# Fitting a nanobody to a YlxR domain

The surface this nanobody covers combines a leucine-bearing strand and loop with the end of a helix and the short tail beyond it. It belongs to a YlxR domain-containing protein from Mycoplasmatota.

Target sequence: MKTETKRKCFISNEFYSTQELLRFNYNKKTNEIVLDLNNELKGRGAYFYPTQTNWNLIVKNKGLNRAFRTNVSRETYTKISEQLEELKCLK

Starting nanobody: EVQLVESGGGLVQAGGSLRLSCAASGFTFPINVMDWYRQAPGKQRVVVASINFRGWTRYSNSVKGRFTISRDNAKNTVYLQMNSLKPEDTAVYYCAAITFNGGGRSTTKYWGQGTQVTVSS

Computed backbone of the complex, before any changes:
């Protein structure tokens, strides 16, 4: 196990260890944003501390649109919301 | 292939304890959530305890404080410690596993065969 890098939660601007965060991956070639639970995808990353409050702020403020400087559909936000709930990974 | 095998069920007096096990094998994706469900006679199957890939646990109000879910990743096994058992805990208990594809595409849910728990008064 390695605990080394602190990264900023892109919605709260607070710093956490990478193990405390969830990563979104943006693939510019396909314009696709997905959860990257294993930190294995090669696209541009954005990290957030996984609380319901933070996710609600990301949705309300179009946080993924801003983080990746691209249009992100309502359907994408809905899909990710459903995945986060199924994974029981929001505090 | 993919299997979830529950064990540890049986007959126990009210106030007693049981420990259920669910052994997972054959999975090609990481198991991200392990759930215990139960189904009482004539009722719908409901979740009673969950543990996710971060070790975060959730419990239904009916079992909170009495049941404890835990996970041994090395053995790919989840446990349900059931204390202070009541007759209303009588049910078939099922293990379920949820996998999440590393590309964020979909979740898949797998079920065990169930193990009977009977709590007599």
């Amino acid at each position: 196990m390695k605990t080394e890098t602190k990264r900023k939660c892109f919605i709260s601007n607070e710093f956490y260890s990478t193990q405390e965060l969830l990563r979104f991956n943006y693939n510019k070639k396909t314009n696709e944003i997905v959860l990257d639970l294993n930190n294995e995808l090669k696209g541009r990353g954005a990290y957030f501390y996984p609380t319901q409050t933070n996710w609600n702020l990301i949705v309300k403020n179009k946080g993924l649109n801003r983080a990746f400087r691209t249009n992100v559909s309502r359907e994408t936000y809905t899909k990710i919301s459903e995945q986060l709930e199924e994974l029981k990974c929001l505090k | 292939e993919v299997q979830l095998v529950e064990s540890g069920g049986g007959l126990v007096q009210a106030g007693g304890s049981l420990r259920l096990s669910c052994a997972a094998s054959g999975f090609t994706f990481p198991i991200n959530v392990m759930d215990w469900y139960r189904q009482a006679p004539g009722k719908q199957r409901v979740v009673v305890a969950s543990i996710n890939f971060r070790g975060w646990t959730r419990y239904s109000n009916s079992v909170k404080g009495r049941f404890t879910i835990s996970r041994d990743n090395a053995k790919n096994t989840v446990y349900l410690q059931m204390n202070s058992l009541k007759p209303e805990d009588t049910a078939v208990y099922y293990c379920a596993a949820i996998t999440f594809n590393g590309g964020g595409r979909s979740t898949t849910k797998y079920w065990g065969q169930g193990t009977q728990v009977t709590v007599s008064s």

All structures and outcomes here are computed, and none has been checked by experiment. Numbering runs sequentially along each chain, without an antibody scheme. Each variant is built on and compared with the best design so far, called the template. Mutations are always in the binder, and the residues they touch are the target's.

## Variant 1

The binder's Arg54 hydrogen-bonds to the backbone of target Gln19 and Leu21, Arg105 grazes Lys79 and Gln83, and Thr107 hydrogen-bonds to Glu86. What happens with tyrosine in place of Arg54, proline in place of Arg105 and arginine in place of Thr107?

Predicted affinity is lower. Tyr54 bonds to the Glu20 backbone and meets Pro50 and Cys89, Pro105 contacts Val34 and Gln83, and Arg107 forms a salt bridge with Glu86. These gains may not repay the loss of Arg54's backbone bonds.

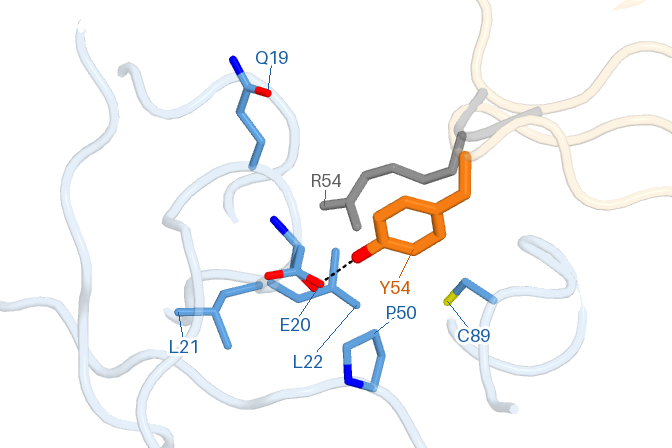
Tyrosine (orange) in place of Arg54 (gray), with target residues including Gln19, Glu20 and Leu21 in blue. Only one of the repeated predictions is pictured each time, with dashes for its possible hydrogen bonds; only those that persist from model to model count as bonds in the text.

## Variant 2

Val33 rests against target Leu87, while Arg105 has only its light contacts. Is there room for phenylalanine in place of Val33 and tyrosine in place of Arg105?

The pair is predicted to weaken binding greatly. No reliable bound arrangement emerges, so crowding near Leu87 is only a guess.

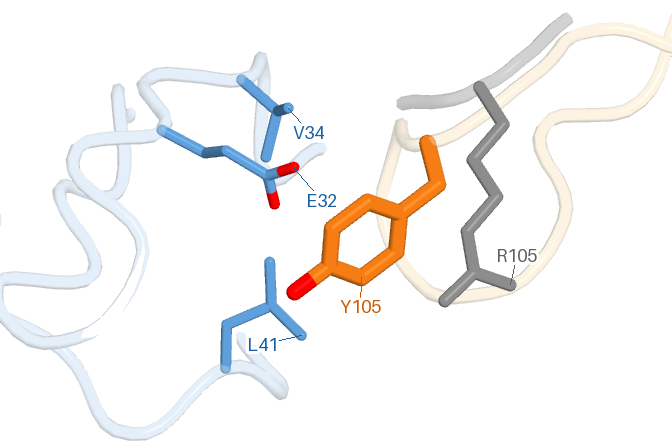
Tyrosine in place of Arg105, with target Glu32, Val34 and Leu41.

## Variant 3

In CDR3, Ile98 brushes target Glu86, and Phe100 lies against Leu35, Leu37, Gln83 and Leu87. What comes of valine in place of Ile98 and tyrosine in place of Phe100?

The modelled interaction gets stronger, and this variant becomes the template. Tyr100 keeps the ring's contacts and adds a hydrogen bond to the Leu35 backbone, while Val98 has no lasting contact. The added hydroxyl is a plausible cause, though the mutations come together.

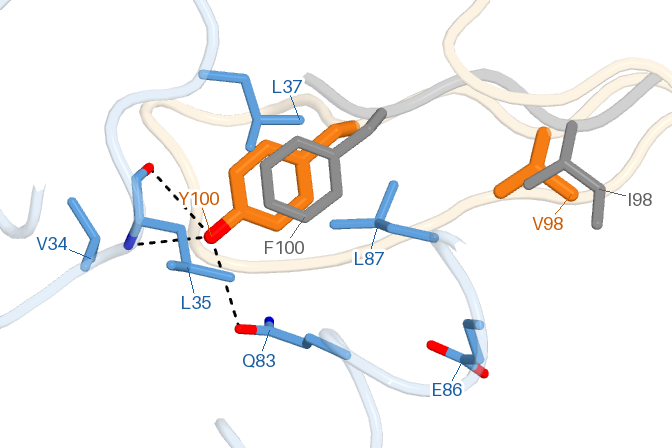
Tyrosine in place of Phe100 and valine in place of Ile98, with target Leu35, Leu37, Glu86 and Leu87.

## Variant 4

In CDR1, Asn32 touches target Leu87, and Val33 touches Leu87 and Lys88. Ser106 in CDR3 skims Gln83. How does the design fare with leucine in place of Asn32, threonine in place of Val33 and threonine in place of Ser106?

These mutations are expected to hurt. Leu32 reaches Leu37, Thr33 bonds to the Leu87 backbone, and Thr106 changes little. However, target Lys88 loses its contact with position 33 and its hydrogen bond with binder Ser50, which may outweigh the gains.

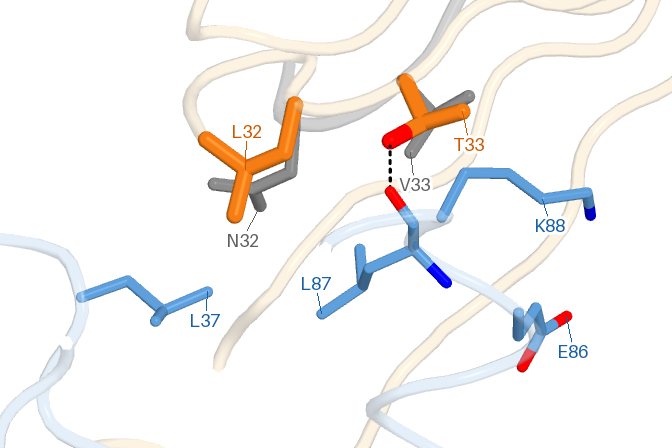
Threonine in place of Val33 and leucine in place of Asn32, with target Leu37, Leu87 and Lys88.

## Variant 5

Along the target's tail, binder Trp56 covers Cys89 and Lys91, and Arg58 holds Lys88 and the Leu90 backbone. Tyr100 sits on the leucine patch. What about isoleucine in place of Trp56, tyrosine in place of Arg58 and asparagine in place of Tyr100?

Predicted affinity is far lower. Ile56 and Tyr58 all but release the tail, and Asn100 retains only Leu37 and Leu87. Loosening both regions at once probably explains the size of the drop.

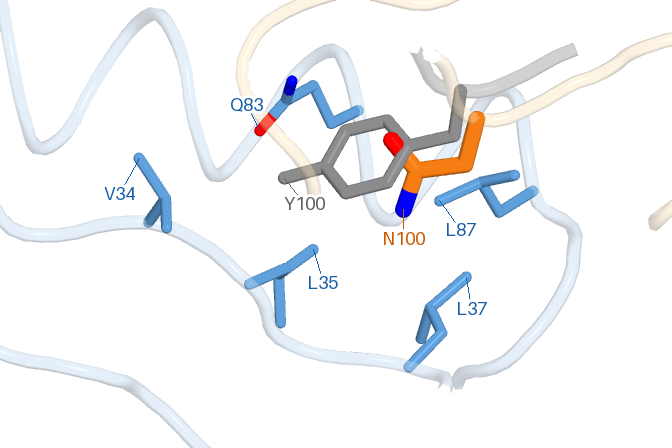
Asparagine in place of Tyr100, with target Leu35, Leu37 and Leu87.

## Variant 6

Gly103 and Gly104 just reach target Val34, and Gly104 also skirts Leu35 and Gln83. Do alanine in place of Gly103 and threonine in place of Gly104 matter?

Predicted affinity is about the same, so the template stays. Ala103 has no steady partner and Thr104 grazes Lys79, suggesting that this stretch tolerates small side chains.

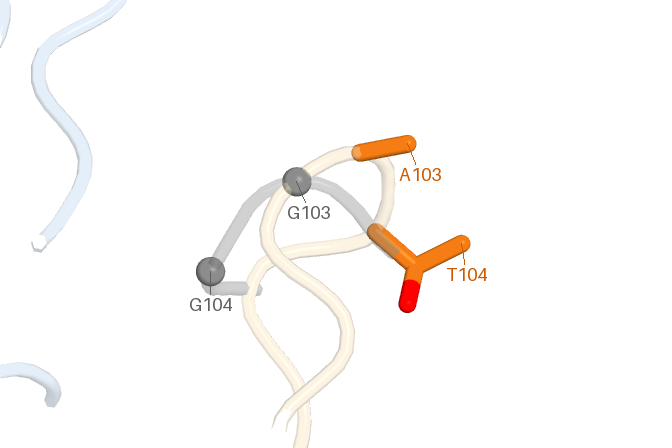
Threonine in place of Gly104 and alanine in place of Gly103, with the old binder overlaid on the new pose and no target residue near enough to draw.

## Variant 7

Asn32 meets target Leu87, Trp56 spans Cys89 and Lys91, and Gly104 is peripheral. What follows from tryptophan in place of Asn32, tyrosine in place of Trp56 and serine in place of Gly104?

The modelled interaction gets weaker. Trp32 trades Leu87 for Leu37, Tyr56 keeps only Lys91, and Ser104 finds no stable contact. Binder Phe53 also leaves Leu37 and Cys89, so disturbed CDR2 packing is a likely cost.

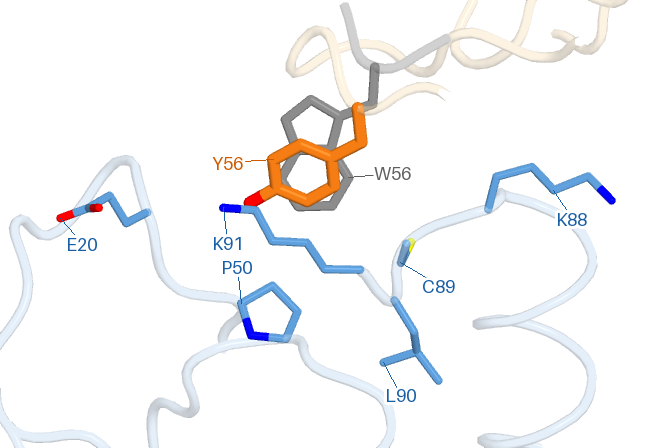
Tyrosine in place of Trp56, with target Cys89, Leu90 and Lys91.

## Variant 8

Both Asn52 and Arg54 hydrogen-bond to the target's backbone, the former at Leu87 and Lys88, the latter at Gln19 and Leu21. How does CDR2 respond to isoleucine in place of Asn52 and tyrosine in place of Arg54?

This is predicted to impair binding severely, and the binder cannot be placed with confidence. Isoleucine's side chain cannot form hydrogen bonds, which may contribute, but there are no dependable contacts to check.

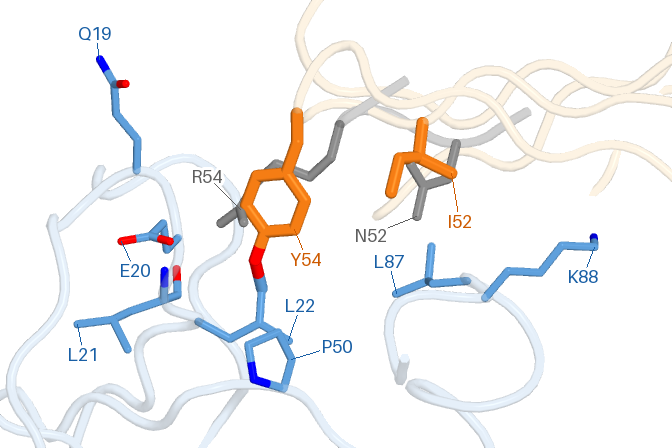
Tyrosine in place of Arg54 and isoleucine in place of Asn52, with target Gln19, Leu21, Leu87 and Lys88.

## Variant 9

Ser50 hydrogen-bonds to target Lys88, and Tyr100 to the Leu35 backbone. What is the effect of aspartate in place of Ser50 and phenylalanine in place of Tyr100?

Together they are predicted to weaken binding. Asp50 gains a salt bridge with Lys88, while Phe100 keeps its packing but loses the backbone bond. This again suggests that the hydroxyl matters, although a new acid near binder Asp35 could carry its own cost.

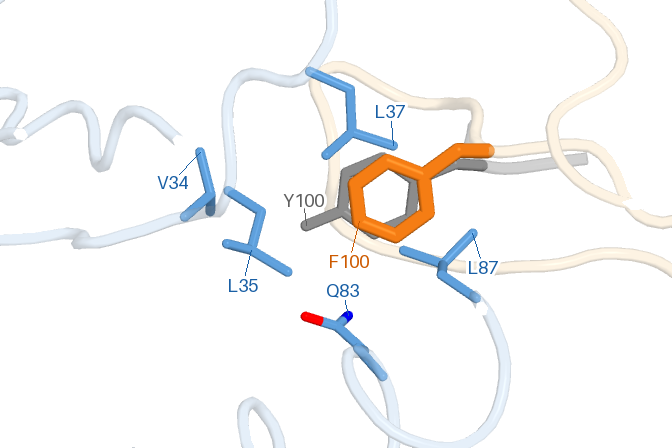
Phenylalanine in place of Tyr100, with target Leu35, Leu37, Gln83 and Leu87.

## Variant 10

Val33 nestles against target Leu87 and Lys88, Arg54 bonds to Gln19 and Leu21, and Ser106 hardly reaches Gln83. Where do isoleucine in place of Val33, histidine in place of Arg54 and aspartate in place of Ser106 lead?

The modelled interaction gets much weaker, leaving no trustworthy complex to explain why. Extra bulk at position 33 and shorter reach at position 54 are both candidates.

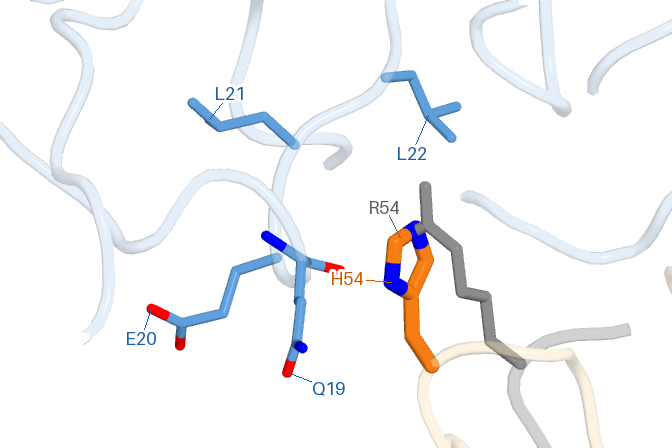
Histidine in place of Arg54, with target Gln19 through Leu22.

## Variant 11

Gly103 grazes target Val34, and Ser106 grazes Gln83. In this template, Arg105 forms a salt bridge with Glu32 and bonds through its own backbone to Lys79 and Gln83. What happens with arginine in place of Gly103, glycine in place of Arg105 and threonine in place of Ser106?

The set is predicted to improve binding and is carried forward as the template. Arg103 lies against Leu41, Gly105 keeps the backbone bonds without the salt bridge, and Thr106 stays marginal. Binder Trp56 and Thr107 gain packing with Leu90 and Glu86 respectively, while Tyr100 leaves Gln83. Glycine's flexibility may let the loop settle, but no mutation can be credited alone.

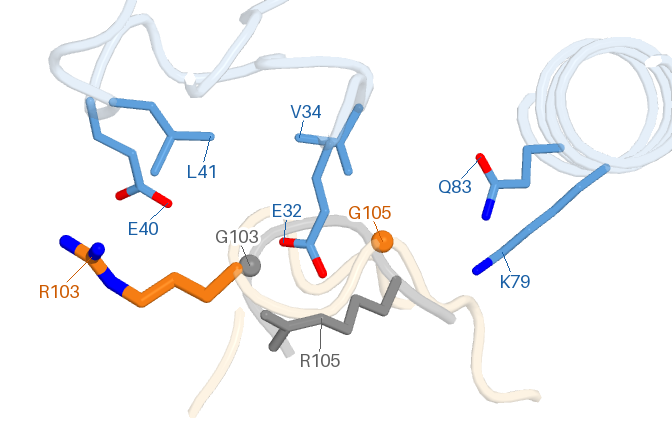
Glycine in place of Arg105 and arginine in place of Gly103, with target Glu32, Leu41, Lys79 and Gln83.

## Variant 12

Pro30 brushes target Asn38, Tyr100 covers the leucines, and Thr107 hydrogen-bonds to Glu86. How do leucine in place of Pro30, serine in place of Tyr100 and aspartate in place of Thr107 compare?

They are expected to hurt badly. Neither Leu30 nor Ser100 holds a contact, and Asp107 puts negative charge beside Glu86. Lost hydrophobic packing and charge repulsion probably add up.

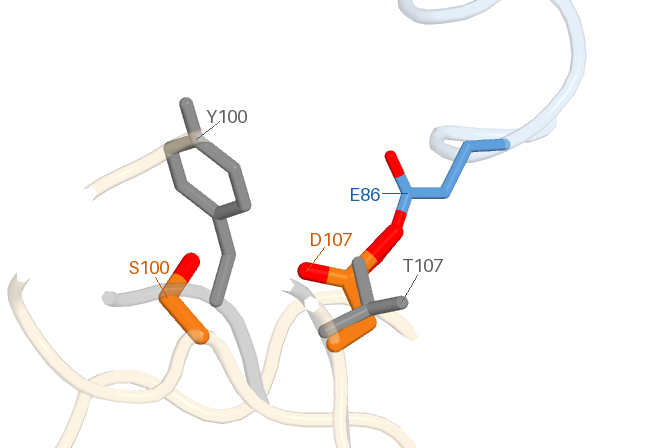
Serine in place of Tyr100 and aspartate in place of Thr107, with target Glu86 and the old binder overlaid on the new pose.

## Variant 13

Val98 lightly meets target Glu86 and Leu87, Gly102 skims Val34, Leu35 and Leu41, and Arg103 rests on Leu41. What of phenylalanine in place of Val98, tryptophan in place of Gly102 and isoleucine in place of Arg103?

This variant's predicted affinity is lower. Phe98 presses against Glu86 and Leu87, and Trp102 against Val34 and Leu41, but Ile103 disengages and binder Tyr100 loses Leu87. The new rings seem to compete with existing contacts.

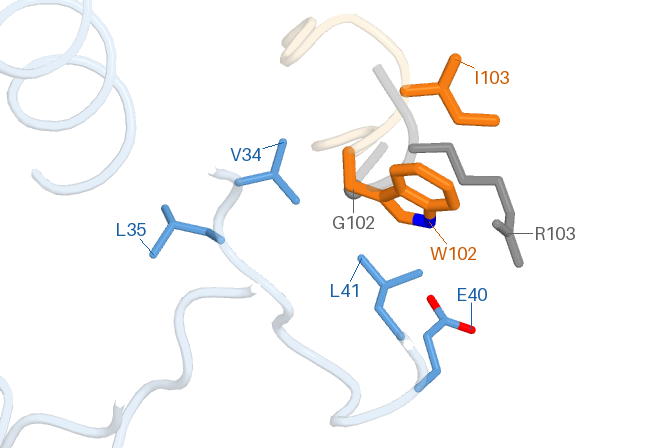
Tryptophan in place of Gly102 and isoleucine in place of Arg103, with target Val34 and Leu41.

## Variant 14

Tyr100 bonds to target Leu35 and covers the leucine patch, with Gly102 at its edge. How does the loop take proline in place of Tyr100 and alanine in place of Gly102?

The modelled interaction becomes far weaker. Neither new residue stays in touch with the target. Proline lacks both the aromatic face and the hydroxyl, and it may also reshape the loop.

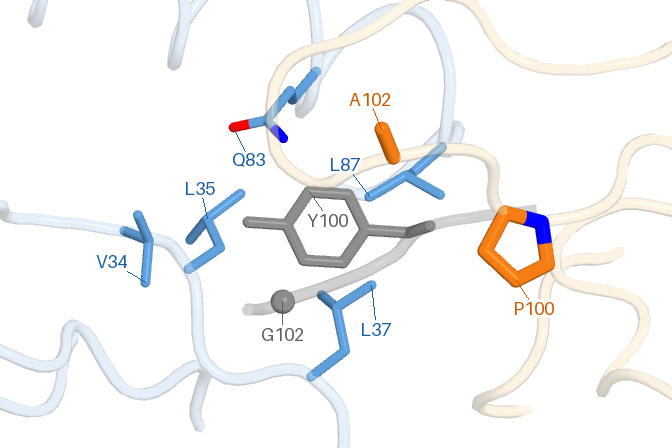
Proline in place of Tyr100 and alanine in place of Gly102, with target Leu35, Leu37 and Leu87.

## Variant 15

Asn32 touches target Leu87, Arg58 engages Lys88 and the Leu90 backbone, and Gly104 grazes Lys79. What results from phenylalanine in place of Asn32, lysine in place of Arg58 and tyrosine in place of Gly104?

The combination is predicted to impair binding. Phe32 adds Leu37, but Lys58 and Tyr104 make only glancing contacts. Target Lys88 loses its bonds with binder Asp35 and Ser50, a likely cost, and keeping a positive charge at position 58 does not preserve arginine's contacts here.

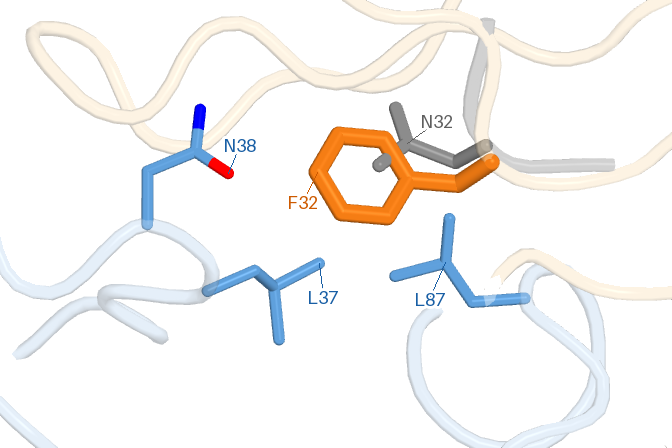
Phenylalanine in place of Asn32, with target Leu37, Asn38 and Leu87.

## Variant 16

Asp35 forms a salt bridge with target Lys88, Tyr100 bonds to Leu35, and Gly105's backbone bonds to Lys79 and Gln83. What do proline in place of Asp35, phenylalanine in place of Tyr100 and aspartate in place of Gly105 bring?

Predicted affinity is much lower, and the binder's position is too uncertain to read contacts. Proline removes a charged partner for Lys88 and could distort the binder's strand, but the cause remains open.

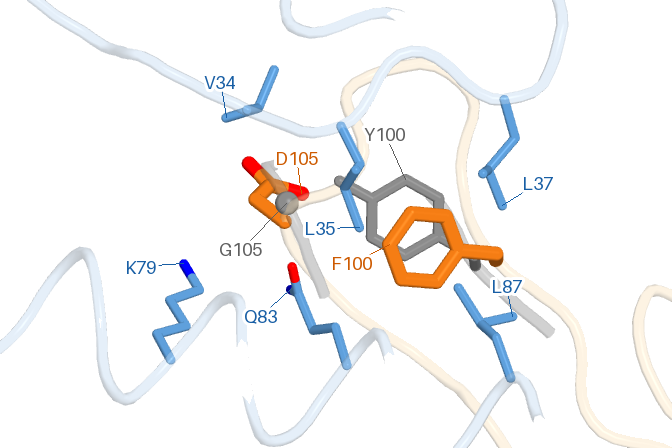
Phenylalanine in place of Tyr100 and aspartate in place of Gly105, with target Leu35, Lys79 and Gln83.

## What this target wants

The best design is variant 11, whose predicted affinity is far higher than the starting nanobody's. It carries Val98 and Tyr100 from variant 3, plus Arg103, Gly105 and Thr106.

Final nanobody: EVQLVESGGGLVQAGGSLRLSCAASGFTFPINVMDWYRQAPGKQRVVVASINFRGWTRYSNSVKGRFTISRDNAKNTVYLQMNSLKPEDTAVYYCAAVTYNGRGGTTTKYWGQGTQVTVSS

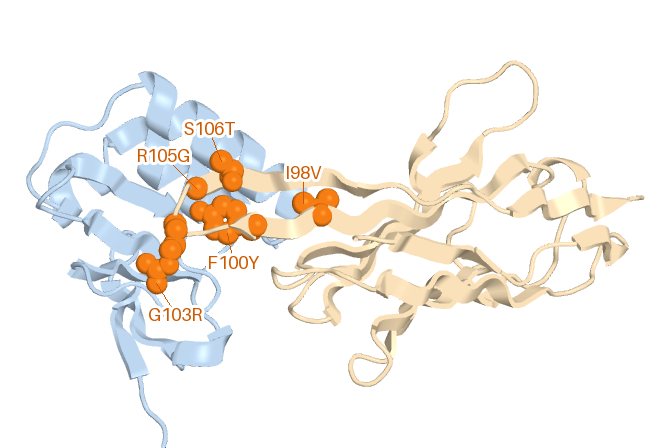
The final complex, with the target pale blue, the binder pale orange and side chains that differ from the start as orange spheres.

The predictions favor an aromatic ring at binder position 100 over target Leu35, Leu37 and Leu87, preferably tyrosine, which can also bond to the backbone. Around target Lys88, they favor the binder's acidic Asp35 and small, polar Ser50. In CDR2, the aromatic Phe53 and Trp56 supply packing, while Asn52, Arg54 and Arg58 offer hydrogen bonds to the target's backbone. In CDR3, the favored arrangement has a long Arg103 reaching target Leu41, a flexible Gly105 beside the helix and a neutral, polar Thr107 at target Glu86.

The predictions disfavor designs that enlarge binder positions 32 or 33, remove the aromatic ring at 100, replace the CDR2 backbone partners or put an acid beside target Glu86. Because every variant combines mutations, these preferences are inferences. Across them, new contacts seldom appear to compensate for disturbing the hold on the target's leucine patch and tail.